The target was methylated-DNA--[protein]-cysteine S-methyltransferase from Bacteria, possibly a single domain of it.

Target sequence: MKTNFKEKIYSLTKLIPRGKVATYGQLAKLAGHPKAARAVGVFMKNNPHAPLVPCHRVVASDGSLTGYSGRGGIDKKRQMLKDEGVSFNKEKVDLSTTSWKV

Starting antibody Fv, numbered sequentially along each chain: VH: EVQLVESGGGLVQPGRSLRLSCTTSGFTFRNTFMSWFRQAPGKGLEWVGFINSIKGVITAEYAAFVKGRFTISRDDSRSIAYLQMTSLKPEDTAVYYCSRSDGAGLRPSYWGQGTLVTVSS VL: DILMTQTPLSLSVTPGQPASISCKSSQSLLDSEGKIDLYWYLQKPGQSPQLLIYEASNRFSGVPERFSGSGSGTDFTLKIRRVEAEDVGVYYCMQSIENPHTFGQGTKVEIK

In silico complex, binder last:
Amino acid sequence: MKTNFKEKIYSLTKLIPRGKVATYGQLAKLAGHPKAARAVGVFMKNNPHAPLVPCHRVVASDGSLTGYSGRGGIDKKRQMLKDEGVSFNKEKVDLSTTSWKV
Amino acid sequence: EVQLVESGGGLVQPGRSLRLSCTTSGFTFRNTFMSWFRQAPGKGLEWVGFINSIKGVITAEYAAFVKGRFTISRDDSRSIAYLQMTSLKPEDTAVYYCSRSDGAGLRPSYWGQGTLVTVSS
Amino acid sequence: DILMTQTPLSLSVTPGQPASISCKSSQSLLDSEGKIDLYWYLQKPGQSPQLLIYEASNRFSGVPERFSGSGSGTDFTLKIRRVEAEDVGVYYCMQSIENPHTFGQGTKVEIK
Repeated sequence: MKTNFKEKIYSLTKLIPRGKVATYGQLAKLAGHPKAARAVGVFMKNNPHAPLVPCHRVVASDGSLTGYSGRGGIDKKRQMLKDEGVSFNKEKVDLSTTSWKV
Repeated sequence: EVQLVESGGGLVQPGRSLRLSCTTSGFTFRNTFMSWFRQAPGKGLEWVGFINSIKGVITAEYAAFVKGRFTISRDDSRSIAYLQMTSLKPEDTAVYYCSRSDGAGLRPSYWGQGTLVTVSS
Repeated sequence: DILMTQTPLSLSVTPGQPASISCKSSQSLLDSEGKIDLYWYLQKPGQSPQLLIYEASNRFSGVPERFSGSGSGTDFTLKIRRVEAEDVGVYYCMQSIENPHTFGQGTKVEIK
């Protein structure tokens, strides 16, 4: 389950357009496992292919940035999202304008 | 109007194969979960599995009793979901239903009328 | 696997009287975003199942207001305020929070 699930999550993550974000829970649900947002979070933290698998486009359900597996951590993740045109409300991504609509 | 119509059921011998089709219309088929359920005569409902396809990324899961014998697939260009059944057993005798999920999740909202599969010598 | 237990399994109701069906899950049905993946279906005689209630408490389109759902955690209830002849059939609760998706055993509702 987890091996197949992890591959599905990375494949779905690659589909998130530049300038849009998805939540961990959204990806878990799209992959068929609505309870598995924590596992998705672990997959993002352990992503060996950042930014090719664009885990920086995955955020918490409230828009919070919780980490980045690439160099520079959360500060780099925030900058990458800003460079892509993602809107923020203070420290959080504004999900109303930048949420990935599948 | 949302429609789902199952077809392909019938009488088959144990060990044989059968492909069920779920022809859909009246909604956007792309990027939805399509589920199969079954109901043995006089019994309750049982989940068989689901499939979604998002730009080629396939999400499919099956009940344990399937044990690799069934495969769910879909043709998004024709808005059809399939249930390929192999190595059929008498225990697989049931009405088979397809269903689509509403929302971005796994909530089967519209069901077809079902197709009967009878597995008997 | 999440066990879904319905009570009662059979219910005979005088028309116009209320009916209540309980569904208890062996685990929480709350998803990662705070939604409850609990659904109620009615299967009328000779028909396929139809969705009544989604996410524990929301009526599906076209479902009469006499149907209501409630509950959270592991304990859920479907209520019919005043049972009508067309409400006869088998009612099922279902969860889709975890594979395999599972149903309760069904509650047969009949008119007395």

All structures and changes in binding described here were computed, not measured.

## Round 1

The first swaps were heavy-chain F50N/I54R. F50 had rested against target G32, and I54 against target L12, L15, L30 and V102. The variant looked like a far worse binder than the starting design in the prediction. No reliable pose emerged, perhaps because polar and charged side chains suited these largely nonpolar contacts poorly.

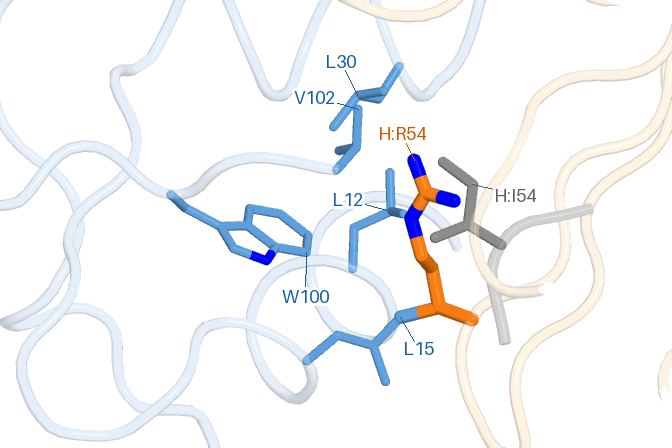
Heavy-chain I54R with target L12, L15, L30, W100 and V102, showing the old side chain in gray, the new in orange and the target in blue. Only one of the repeated predictions is pictured each time, with dashes for its possible hydrogen bonds; the text goes by what most predictions agree on, which may be fewer bonds.

## Round 2

Heavy-chain T59Y/A104D replaced a threonine that hydrogen-bonded to the target L30 backbone and touched target A31, and an alanine that grazed target K29. The pair was a predicted downgrade from the starting design. The complex could not be modelled with confidence, leaving the cause unclear.

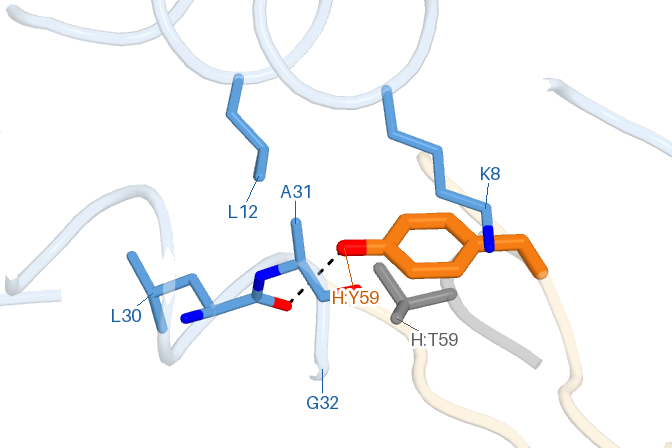
Heavy-chain T59Y with target K8, L12, L30, A31 and G32.

## Round 3

In light-chain K35E/D37Y, the lysine had made no lasting contact and the aspartate had only brushed target P34. With these swaps, the modelled complex was tighter, and the variant became the current lead.

Light-chain E35 formed a salt bridge with target K29, while light-chain D31 lost its own, and light-chain Y37 packed against target P34. Reversing a charge near a lysine and setting a ring against a proline could both have helped.

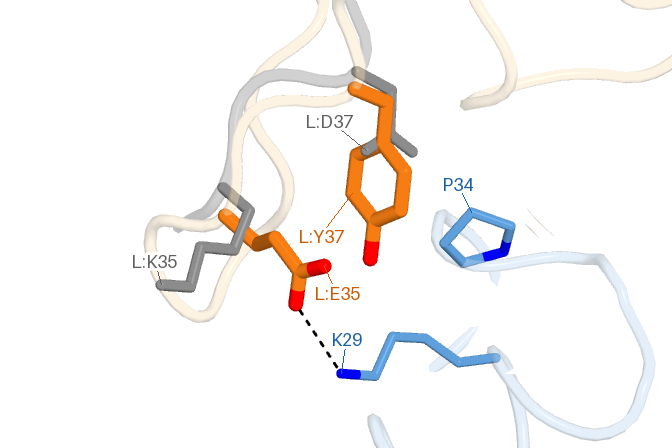
Light-chain K35E/D37Y with target K29 and P34.

## Round 4

Heavy-chain F33E and light-chain Y37I replaced rings that had, respectively, grazed target L30 and packed against target P34. The variant looked like a far worse predicted binder than the current lead. It had no dependable pose, and the loss of either ring might have been responsible.

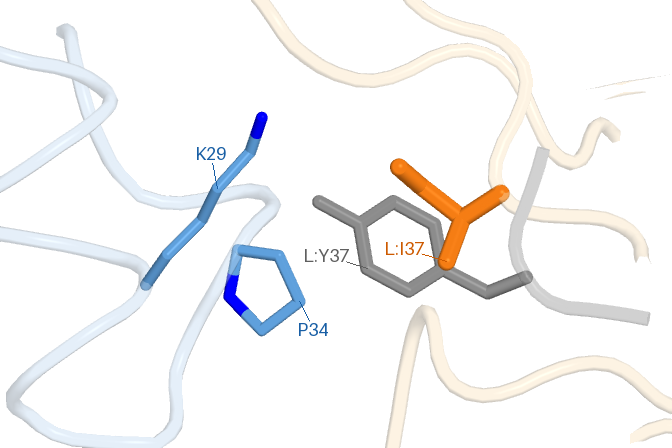
Light-chain Y37I with target K29 and P34.

## Round 5

Heavy-chain I54A was paired with light-chain Y37W. The isoleucine had contacted target L15, L30 and V102, and the tyrosine target P34. Together the swaps amounted to a large downgrade in computed binding. The pose was uncertain, but alanine may have left the hydrophobic patch unfilled, or tryptophan may have been too bulky.

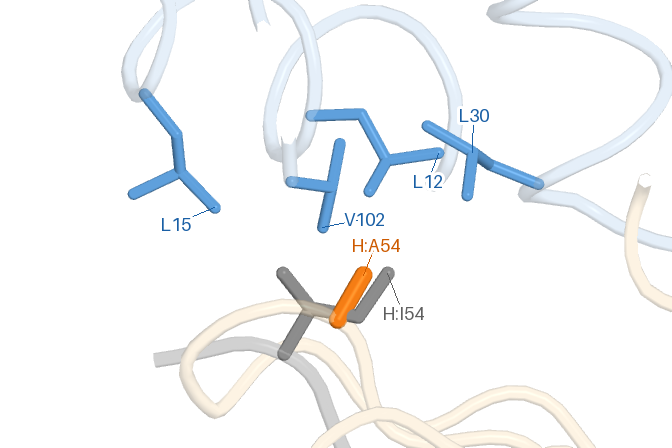
Heavy-chain I54A with target L12, L15, L30 and V102.

## Round 6

Before light-chain E33H/N99Y, the glutamate lay against target S61 and the asparagine skimmed target G32 and H33. Once the swaps were introduced, the predicted complex was far weaker. No trustworthy pose was available to show whether the lost charge or the added rings mattered.

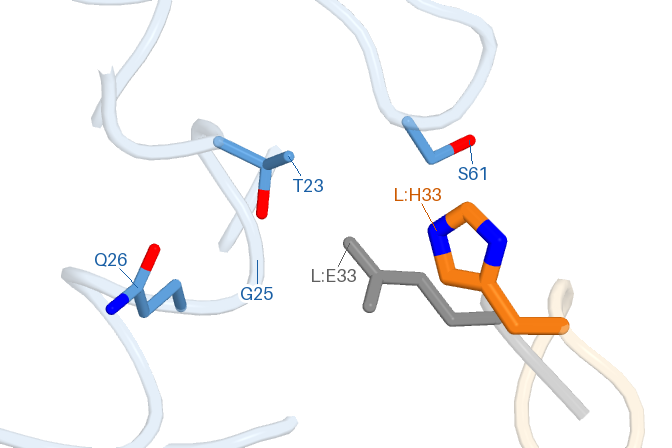
Light-chain E33H, overlaid on the earlier design's pose, with target T23, G25, Q26 and S61.

## Round 7

Heavy-chain S53N altered a residue with no stable contact, and light-chain E98D shortened one salt-bridged to target K35. The variant was predicted to be a better binder and became the current lead.

Light-chain D98 kept the bridge and also packed against the lysine, suggesting a closer fit. Heavy-chain N53 remained out of contact, while neighbouring I54 traded target L15 and V102 for L12. Neither swap could be credited alone.

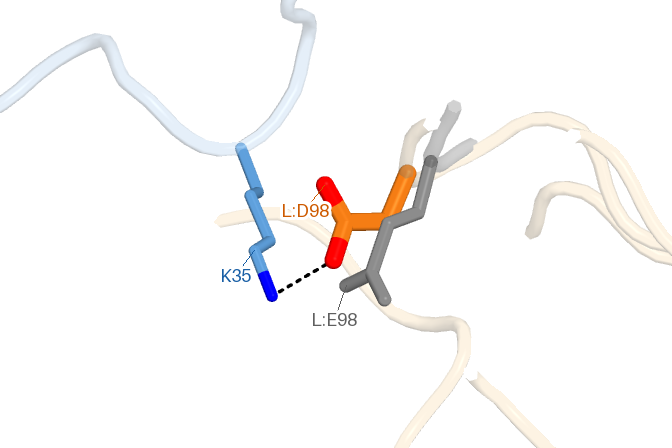
Light-chain E98D with target K35.

## Round 8

Heavy-chain F33Y, at a residue touching target G32, accompanied light-chain S32Y/E33N/Y37E. In the light chain, S32 had grazed target A37, E33 had contacted target S61 and hydrogen-bonded to the target G25 backbone, and Y37 had rested on target P34. The set was a large predicted downgrade.

Heavy-chain Y33 hydrogen-bonded to the target L30 backbone. Light-chain Y32 reached target G25, A37 and S61, N33 bonded to target T23, and E37 formed a salt bridge with target K29. These gains apparently did not compensate for what the old side chains had provided.

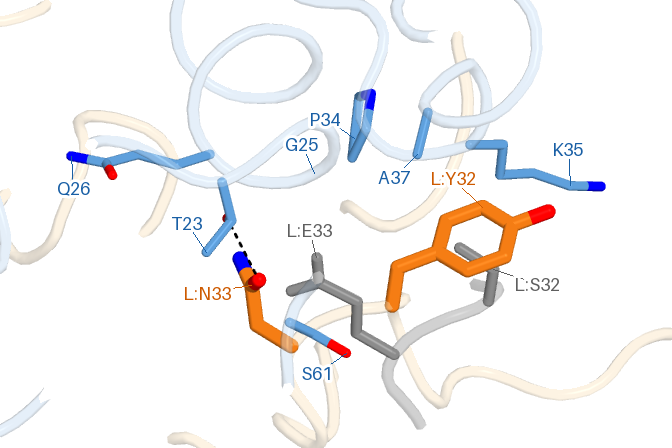
Light-chain S32Y/E33N with target T23, G25, Q26, P34, K35, A37 and S61.

## Round 9

Heavy-chain K55R/T59D was combined with light-chain E33Q/N99S. The heavy-chain lysine had touched target L15, and the threonine target A31 and the L30 backbone. The light-chain glutamate had engaged target G25 and S61, and the asparagine had skimmed target G32 and H33. With all four swaps, the computed complex was weaker.

Heavy-chain R55 stayed on target L15, and light-chain S99 grazed target H33. Heavy-chain D59 gained a salt bridge to target K8, but it and light-chain Q33 each lost a hydrogen bond to the target backbone, possibly the greater cost.

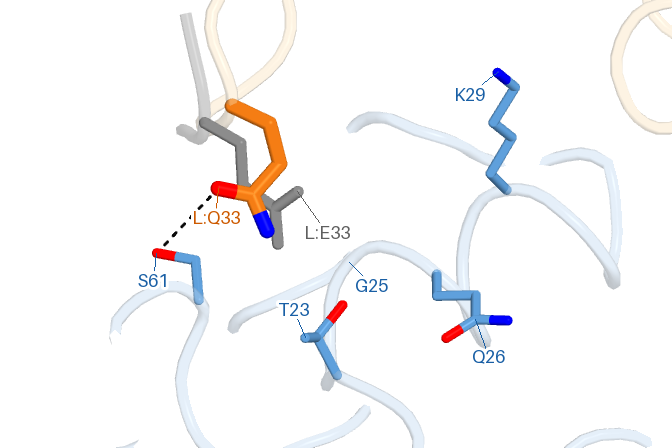
Light-chain E33Q with target T23, G25, Q26, K29 and S61.

## Round 10

Heavy-chain G103V/A104N/G105T was introduced with light-chain L38F. Of the old residues, only A104 had steadily touched the target, at K29. The variant looked like a better binder in the model and became the current lead.

Heavy-chain V103 packed against target L30, and N104 made a backbone hydrogen bond with target K29, which light-chain Y37 now also touched. Heavy-chain T105 and light-chain F38 made no lasting contact. Added nonpolar contact and a stiffer CDR-H3 with two fewer glycines were plausible contributors.

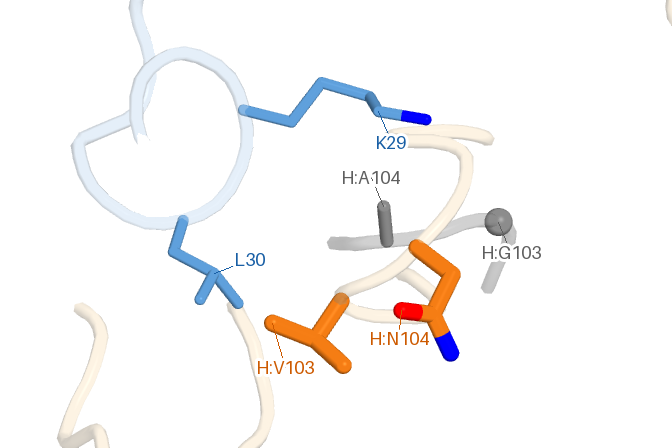
Heavy-chain G103V/A104N with target K29 and L30.

## Round 11

Heavy-chain F50S/L106V shrank residues that had covered target G32 and P34, respectively. This was a large downgrade in predicted binding. Heavy-chain S50 lost contact, V106 only brushed target K29 and P34, and light-chain Y37 left target K29. The smaller side chains probably could not reach across to the target loop.

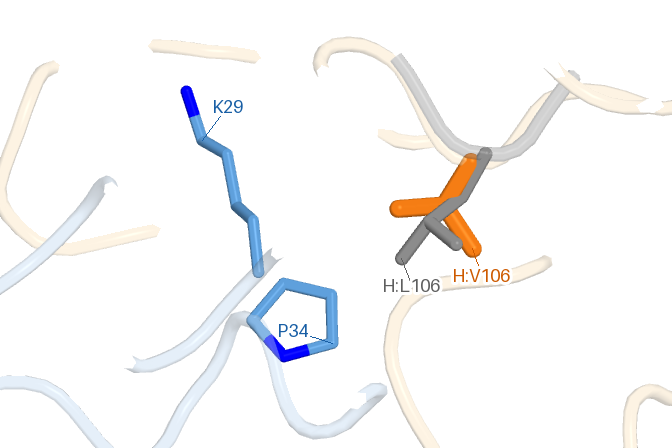
Heavy-chain L106V with target K29 and P34.

## Round 12

Heavy-chain F50S/I54Q replaced the ring on target G32 and the isoleucine on target L12 and L30. With this pair, the modelled complex was weaker. Heavy-chain S50 again made no steady contact, and Q54 retained only target L12. Despite new packing elsewhere, reduced hydrophobic coverage was a likely cause, consistent with earlier swaps at both positions.

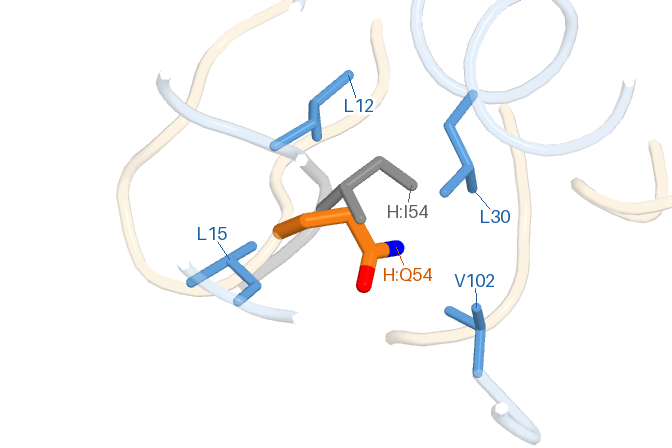
Heavy-chain I54Q with target L12, L15, L30 and V102.

## Round 13

Heavy-chain M34I/S109D changed two residues without steady target contacts. The variant looked like neither a better nor a worse predicted binder than the current lead, and was not kept. Both new residues also stayed off the target, which probably explained the tolerance.

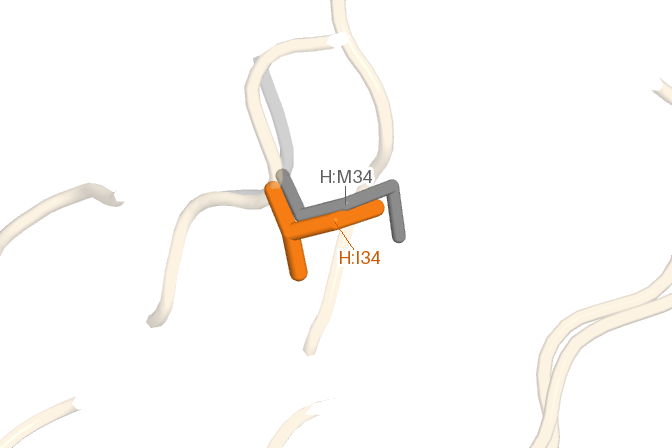
Heavy-chain M34I, with no target residue near enough to draw.

## Round 14

Heavy-chain N52S was joined by light-chain E33F/Y37H/D98E. The asparagine had hydrogen-bonded to the target L30 backbone, and the glutamate to target T23 and the G25 backbone. The tyrosine had touched target K29 and P34, and the aspartate target K35. The combination was a large computed downgrade.

Light-chain H37 kept both contacts, and E98 formed a salt bridge with target K35. Heavy-chain S52 only grazed target L30, and light-chain F33 packed against target G25 and S61 without hydrogen bonding. The lost hydrogen bonds offered a plausible explanation.

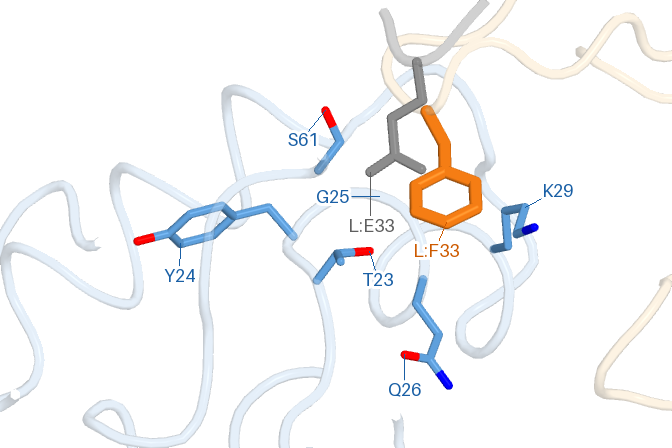
Light-chain E33F with target T23, Y24, G25, Q26, K29 and S61.

## Round 15

In heavy-chain F33W/M34I, the phenylalanine had touched target G32 and the methionine had made no stable contact. With these swaps, predicted binding was essentially no different, and the current lead was retained. Heavy-chain W33 still lay against target G32 and I34 made no contact, suggesting room for a larger ring but no benefit from it.

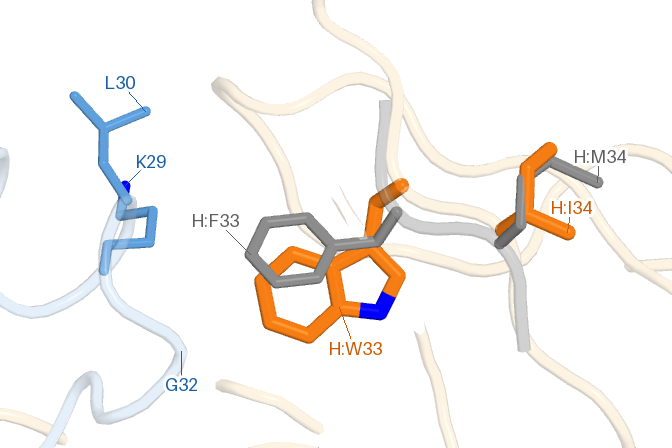
Heavy-chain F33W/M34I with target K29, L30 and G32.

## Final design and target preferences

The best design came from round 10 and carried heavy-chain S53N/G103V/A104N/G105T and light-chain K35E/D37Y/L38F/E98D. It was predicted to bind far better than the starting design, with moderate confidence in the modelled interface.

Final sequence: VH: EVQLVESGGGLVQPGRSLRLSCTTSGFTFRNTFMSWFRQAPGKGLEWVGFINNIKGVITAEYAAFVKGRFTISRDDSRSIAYLQMTSLKPEDTAVYYCSRSDVNTLRPSYWGQGTLVTVSS VL: DILMTQTPLSLSVTPGQPASISCKSSQSLLDSEGEIYFYWYLQKPGQSPQLLIYEASNRFSGVPERFSGSGSGTDFTLKIRRVEAEDVGVYYCMQSIDNPHTFGQGTKVEIK

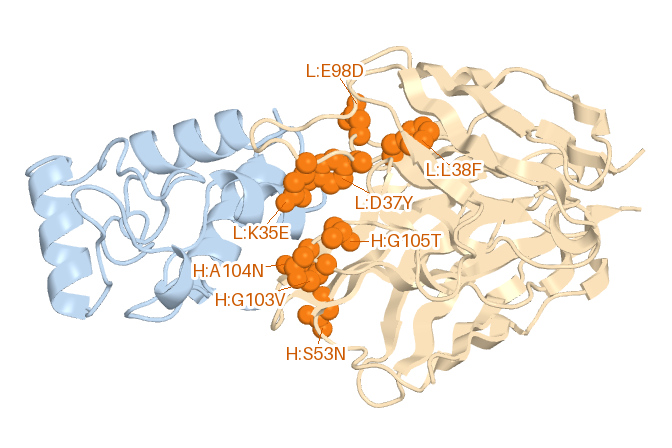
The final complex, with the target in pale blue, the binder in pale orange and side chains differing from the start as orange spheres.

Because swaps were always made in groups, preferences at individual positions remained inferences. The predictions favored hydrophobic side chains at heavy-chain I54, V57 and V103 over the patch formed by target L12, L15 and L30. On the target loop from G32 to P34, they favored rings at heavy-chain 33 and 50, leucine at heavy-chain 106 and tyrosine at light-chain 37.

Around these contacts, they favored glutamate at light-chain 35 for target K29, and aspartate at light-chain 98 beside target K35. Hydrogen bonds from light-chain E33 to target T23 and G25, and from heavy-chain N52 and N104 to target L30 and K29, completed the preferred arrangement. The predictions disfavored variants that shrank the main packing residues or made them polar, or that replaced light-chain E33, light-chain Y37 or heavy-chain T59, even when new salt bridges formed.